The starting design is a 79-residue minibinder that lays its strands across a mostly helical face of the target, a putative bacterial pterin-4-alpha-carbinolamine dehydratase.

Target sequence: MAERDPLTAAEVRENLAHWEGWSGDTSRISKTYQLDYYTSIEVINEVAEVAQRLQHHPDIDIRWERLHFSMTTYTAGGVVTPLDFKLVAEIERIAAAHGATTAA

Starting binder sequence: DNVSGFFIYRVERDGLPGAIFVLLDGDTLVRDYIDARGNVETVELPLSPADARDAAAVRARADAFARRFAAERGIEILN

Predicted structure:
């Protein structure tokens, strides 16, 4: 349950600072990657496998060569939790393995 | 000045990315290490009730819990 406990604004800000291109507030955090369309599909499939194991799924939006992830913990009342940042770490790992860059 | 019970460490091992998380759950620090393949290792460290209620103690104990582990495993902390 602690990993689904709301983070304070200070905690969200501190943890976002560790991850290039991630932004947001206590309600939601997000990032857009630049990545070729078919490679993005591979990333999405790998992220989906992780999300299923964590029982915690991001919102995913793909538009051409822009891959956008957004997340919040709905079961905690629509707030950012430690579980959202665990998902950030997993997405960053998968994106890096596929050569993704932060979108401009 | 808010007391934080959640600490992230961006890490690398052999040039490959990972993360260490330390979360205060009740009076217990829970450390997750996520390696480059997505494997997760979880270890718990109980704190005294007094330490668990002391923000400086929690941060110091969490930091030691992560950094000692990283040093033992050859993991580089980036932040």
């Amino acid at each position: 349950m602690a990993e689904r406990d709301p983070l304070t604004a200070a905690e969200v800000r501190e943890n976002l600072a560790h991850w290039e291109g991630w932004s947001g507030d206590t309600s939601r955090i997000s990032k857009t990657y630049q990545l070729d369309y078919y490679t993005s599909i591979e990333v999405i499939n790998e992220v989906a496998e992780v999300a299923q194991r964590l029982q915690h799924h991001p919102d995913i939006d793909i538009r051409w060569e822009r891959l956008h992830f957004s997340m919040t913990t709905y079961t905690a009342g629509g707030v950012v939790t430690p579980l959202d940042f665990k998902l950030v770490a997993e997405i960053e790992r998968i994106a890096a393995a596929h050569g993704a860059t932060t979108a401009a | 000045d808010n007391v934080s019970g959640f600490f992230i460490y961006r890490v690398e091992r052999d040039g490959l990315p990972g993360a260490i998380f330390v979360l205060l759950d009740g009076d217990t620090l829970v450390r997750d290490y996520i390696d480059a393949r997505g494997n997760v290792e979880t270890v718990e460290l109980p704190l005294s009730p007094a330490d668990a209620r002391d923000a400086a103690a929690v941060r110091a104990r969490a930091d030691a819990f992560a950094r000692r582990f990283a040093a033992e495993r050859g993991i580089e902390i980036l932040n």

The binder's Phe6, Ile8 and Phe21 gather around the target's Phe85, while its Asp32 and Arg59 form salt bridges with the target's Lys86 and Glu14, respectively. All structures and binding outcomes here are computed, not measured. Each round makes one mutation in the parent, the best design so far, and only an improvement is carried forward.

The binder's Ile34, on strand 3, rests against the target's Glu90. Would I34R be a step backward? Yes, predicted binding worsens sharply, and the binder can no longer be placed reliably. Arginine might seem a natural partner for glutamate, but isoleucine's compact packing probably matters more here.

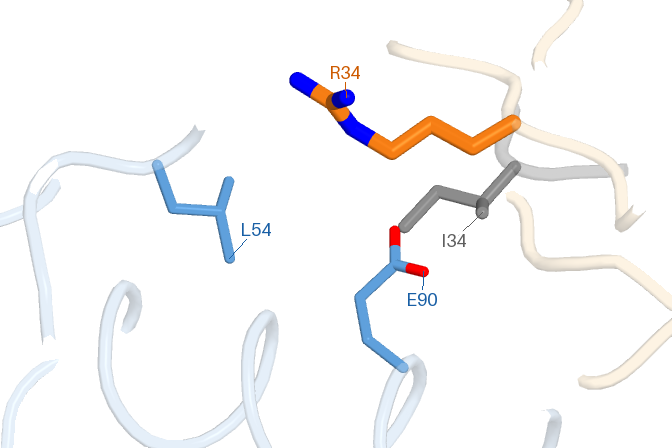
Close-up of I34R, with the old side chain gray, the new one orange and the target's Leu54 and Glu90 blue. In every panel, a dashed line is a polar contact in that particular model; the description keeps to bonds found in a majority of the models.

Asn2, in a binder loop, touches the target's Thr8. Is N2Y expected to enhance or reduce affinity? It is expected to reduce it. The tyrosine hydrogen-bonds to the target's Asp5 instead, apparently a poor exchange for the original contact.

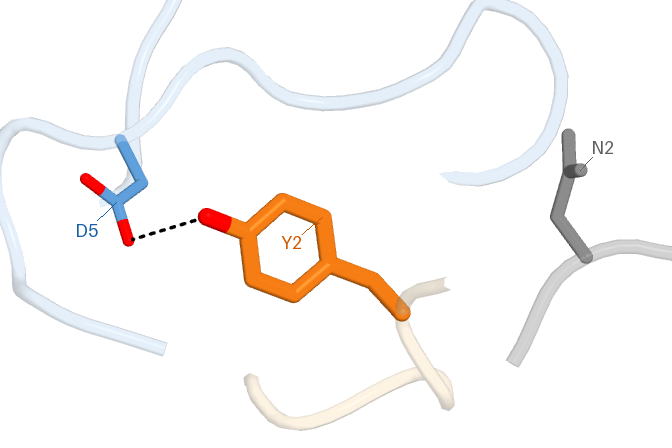
N2Y near the target's Asp5, with the old binder laid onto the new pose.

On strand 1, the binder's Phe6 nestles among the target's Leu7, Asn15, Pro82 and Phe85. Does binding rise after F6N? No, it is predicted to fall steeply, and no dependable pose emerges. A small polar amide likely cannot replace the ring in this largely nonpolar patch.

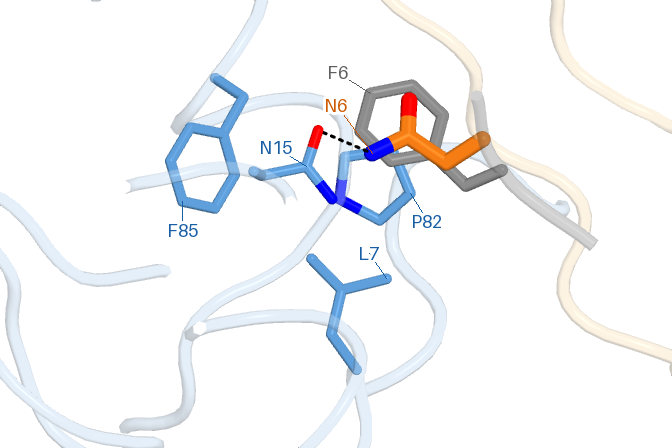
F6N among the target's Leu7, Asn15, Pro82 and Phe85.

Gly38, on binder strand 4, just grazes the target's Glu90 and Arg93. What does G38V do to affinity? It lowers predicted affinity greatly, leaving the binder's placement uncertain. Glycine may be needed to allow a close approach, or a backbone shape that valine resists.

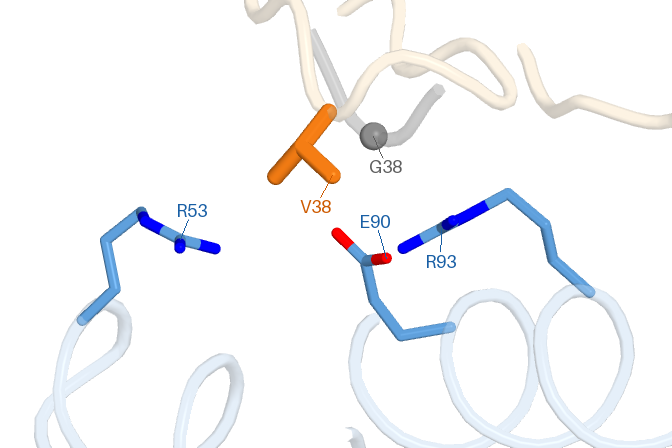
G38V with the target's Arg53, Glu90 and Arg93.

The binder's loop residue Gly5 brushes the target's Glu11. Could G5N cost the binder some of its grip? No, the modelled grip stays about as before. The asparagine makes a backbone hydrogen bond to Glu11, but this brings no evident benefit, and glycine stays.

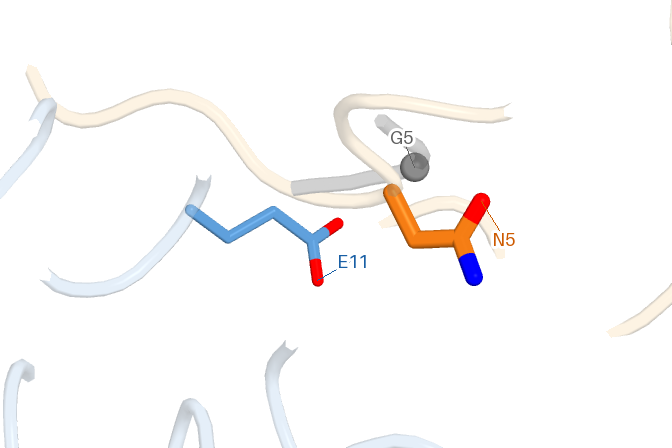
G5N beside the target's Glu11.

Back at the binder's Gly38, in faint contact with the target's Glu90 and Arg93, would G38A be a step backward? Yes, predicted binding worsens, though less than with valine. Alanine only skims those residues and the target's Arg53. The contacts explain little, but even a methyl group seems unwelcome.

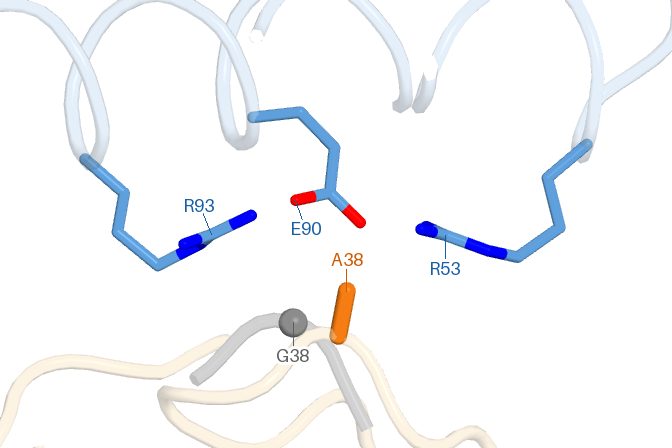
G38A with the target's Arg53, Glu90 and Arg93.

Ile8, on binder strand 1, lies against the target's Asn15, Trp19 and Phe85. Is I8T expected to enhance or reduce affinity? It is expected to enhance it greatly, and this variant becomes the parent. Threonine forms backbone and side-chain hydrogen bonds with Asn15 and sits against the target's His18 and Trp19. The binder's Ala19 also reaches Trp19, while its Arg10 stops packing against His18. A smaller side chain with a hydroxyl probably suits the polar Asn15 and lets the sheet settle closer.

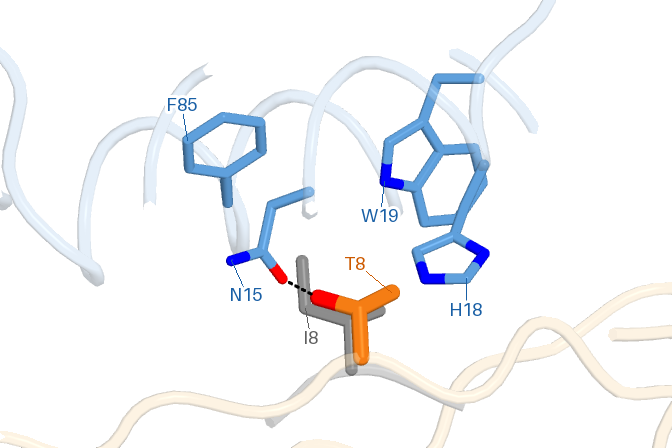
I8T among the target's Asn15, His18, Trp19 and Phe85.

The binder's Thr8 now hydrogen-bonds to the target's Asn15 and touches its His18 and Trp19. Does binding rise after T8L? No, computed binding falls a long way. Leucine still meets both rings, but the bonds to Asn15 vanish, as does the binder's Ala19 contact with Trp19. A hydrogen bond gained between the binder's Asn79 and His18 apparently cannot compensate.

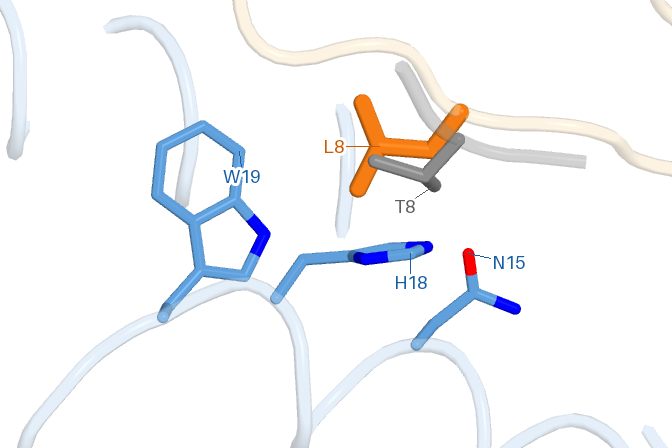
T8L with the target's Asn15, His18 and Trp19.

Starting again from the binder's Thr8, set against the target's Asn15, His18 and Trp19, what does T8W do to affinity? It lowers predicted affinity severely, and no trustworthy pose is found. The indole is probably too bulky for this spot, and the hydroxyl is lost as well.

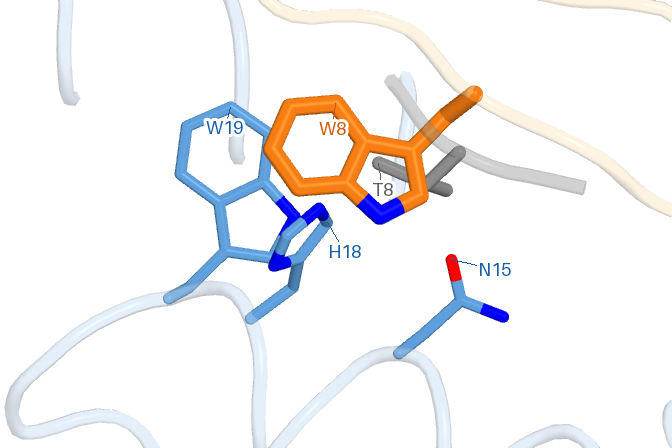
T8W with the target's Asn15, His18 and Trp19.

Phe21, on binder strand 2, presses against the target's Phe85, Lys86 and Ala89. Could F21Y cost the binder some of its grip? Yes, the modelled grip loosens greatly. Tyrosine keeps those neighbors and hydrogen-bonds to the backbone of Phe85 and Lys86. The binder's Thr8 trades packing for hydrogen bonding with the target's His18, which also bonds to the binder's Asn79. These added bonds do not explain the decline; burying a hydroxyl against the helix may cost more than they repay.

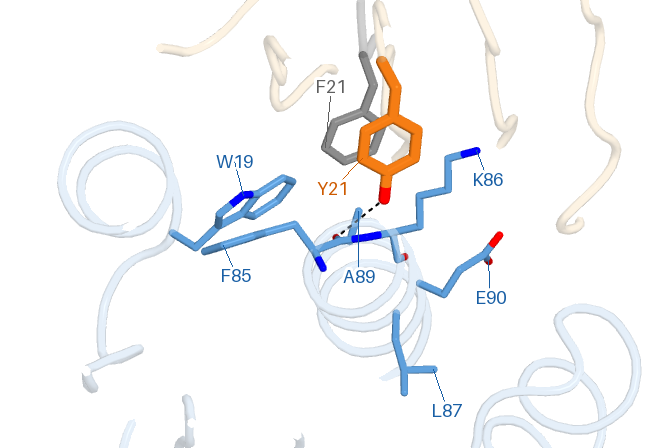
F21Y with the target's Trp19, Phe85, Lys86, Leu87, Ala89 and Glu90.

The binder's Phe6 still sits among the target's Leu7, Asn15, Pro82 and Phe85. Would F6Y be a step backward? Yes, a large one for predicted binding. Tyrosine hydrogen-bonds to the target's backbone at Pro82 and Lys86 and stays against Pro82 and Phe85, but leaves Leu7 and Asn15. The binder's Thr8 and Ala19 also lose their packing with the target's His18 and Trp19, respectively. Accommodating the hydroxyl seems to displace the ring and unsettle its neighbors.

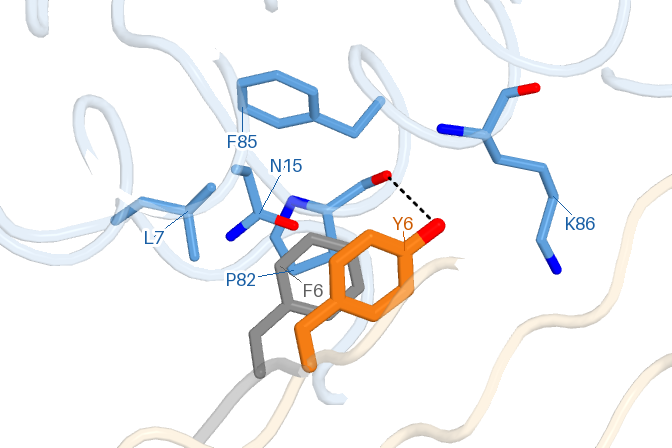
F6Y among the target's Leu7, Asn15, Pro82, Phe85 and Lys86.

Ala36, in a binder loop, makes a backbone hydrogen bond to the target's Arg93. Is A36G expected to enhance or reduce affinity? It is expected to do neither. Glycine only brushes Arg93, and the binder's Pro17 loses its contact there. The binder's Ser4 drops a hydrogen bond to the target's Glu11, while the binder's Arg10 regains packing with the target's His18. These shifts may be minor or may cancel.

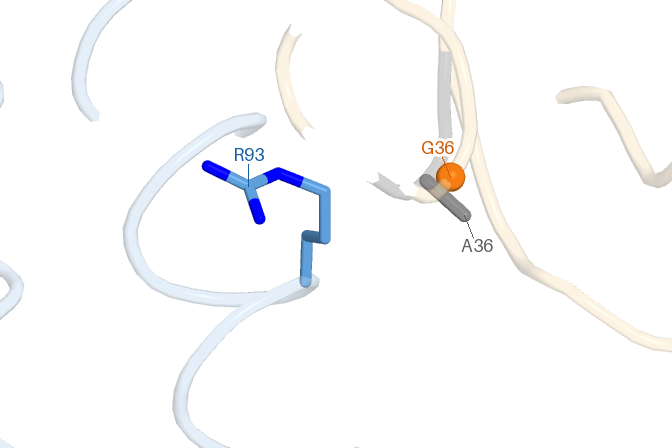
A36G beside the target's Arg93.

The parent therefore keeps Ala36 and its backbone bond to the target's Arg93. Does binding rise after A36D? No, predicted binding stays essentially flat. Aspartate preserves that bond without adding a salt bridge, suggesting that the side chain contributes little here.

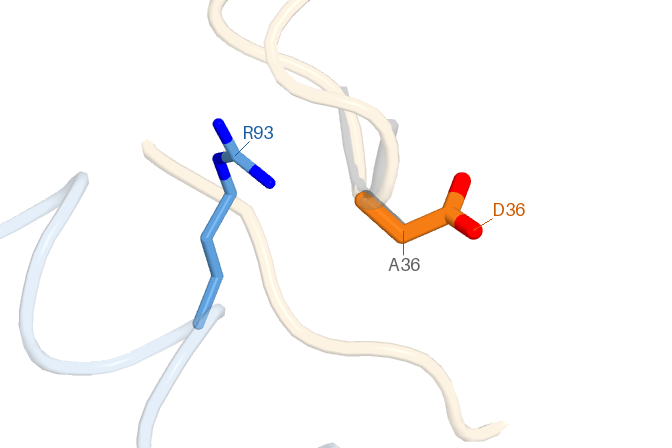
A36D beside the target's Arg93.

The binder's Phe21 remains against the target's Phe85, Lys86 and Ala89. What does F21L do to affinity? It raises predicted affinity, and the mutation joins I8T in the parent. Leucine itself packs only against Lys86. However, the binder's Thr8 gains packing with the target's Asn15 and a hydrogen bond to its Trp19, while losing contact with its His18. A smaller nonpolar side chain may let the neighboring strand seat better.

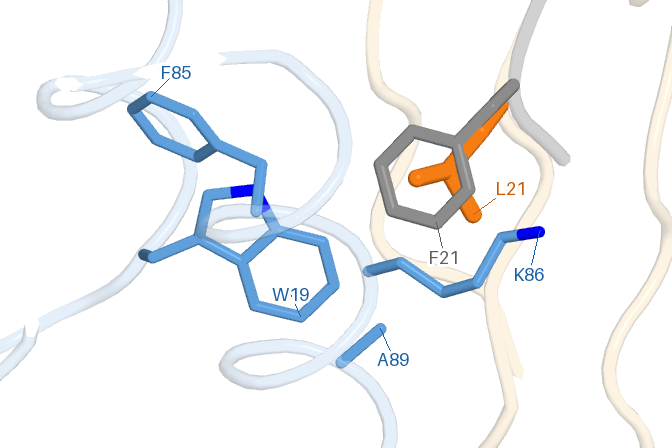
F21L with the target's Trp19, Phe85, Lys86 and Ala89.

The binder's Gly38 lies just within reach of the target's Glu90 and Arg93. Could G38W cost the binder some of its grip? Yes, the computed grip weakens drastically. The binder shifts, with tryptophan lying against the target's Tyr37 and Trp64. The binder's Phe6 leaves the target's Leu7, and the binder's Thr8 loses its hydrogen bonds to the target's Asn15. Making room for the ring likely pulls the central contacts out of register.

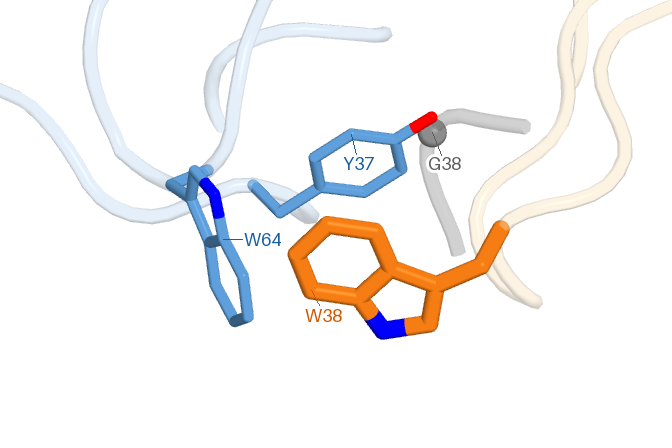
G38W near the target's Tyr37 and Trp64, with the old binder laid onto the new pose.

Asp27, in a binder loop, has no lasting contact with the target. Would D27N be a step backward? No, in predicted binding it is more like standing still. Asparagine finds no steady partner either, so the charge probably matters little, and the parent is unchanged.

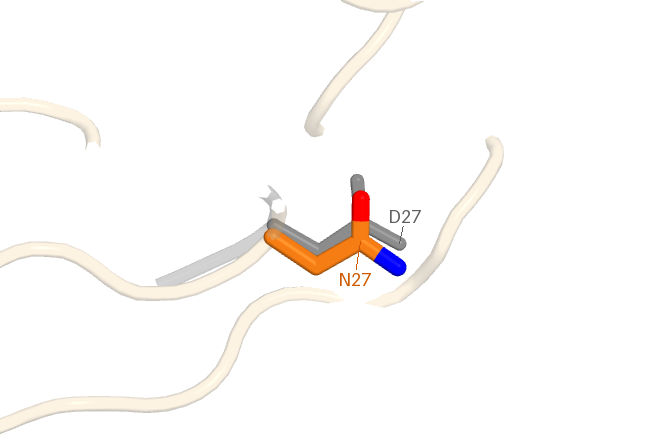
D27N, with no target residue close enough to be drawn.

Leu21, on binder strand 2, leans on the target's Lys86. Is L21K expected to enhance or reduce affinity? It is expected to reduce it heavily, and the binder has no convincing pose. A positive charge beside Lys86, in a spot suited to nonpolar packing, probably brings both repulsion and a cost for shedding water.

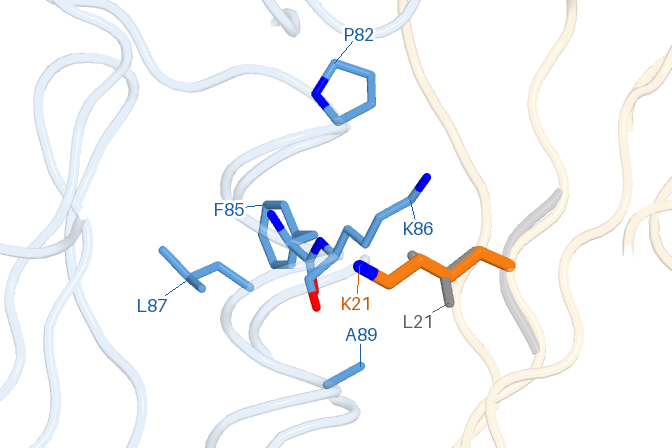
L21K laid onto the parent's pose, with the target's Pro82, Phe85, Lys86, Leu87 and Ala89.

The best design overall carries I8T and F21L. Its interface is modelled with confidence, and it is predicted to bind far better than the starting design.

Final binder sequence: DNVSGFFTYRVERDGLPGAILVLLDGDTLVRDYIDARGNVETVELPLSPADARDAAAVRARADAFARRFAAERGIEILN

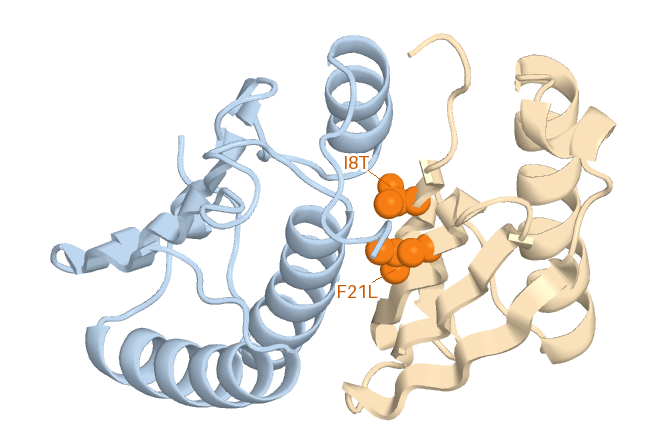
The whole final complex, with the target pale blue, the binder pale orange and the side chains changed by I8T and F21L as orange spheres.

Against this target, the predictions favor a binder with phenylalanine at position 6 to fill the patch formed by the target's Leu7, Asn15, Pro82 and Phe85. Binder position 8 does best with a small hydrogen-bonding threonine facing the target's Asn15 and Trp19, and position 21 with a modest nonpolar leucine against the target's Lys86. The binder's Ile34 and Gly38 are worth keeping, as is Asn2 over tyrosine, while its loop positions 5, 27 and 36 tolerate the substitutions tried.

The predictions disfavor polar groups at binder positions 6 and 21, larger hydrophobic residues at 8, arginine at 34 and added bulk at 38. An extra hydrogen bond or a nearby opposite charge is not enough on its own: what the predictions appear to reward is a side chain that lets the whole sheet fit against the target's helices.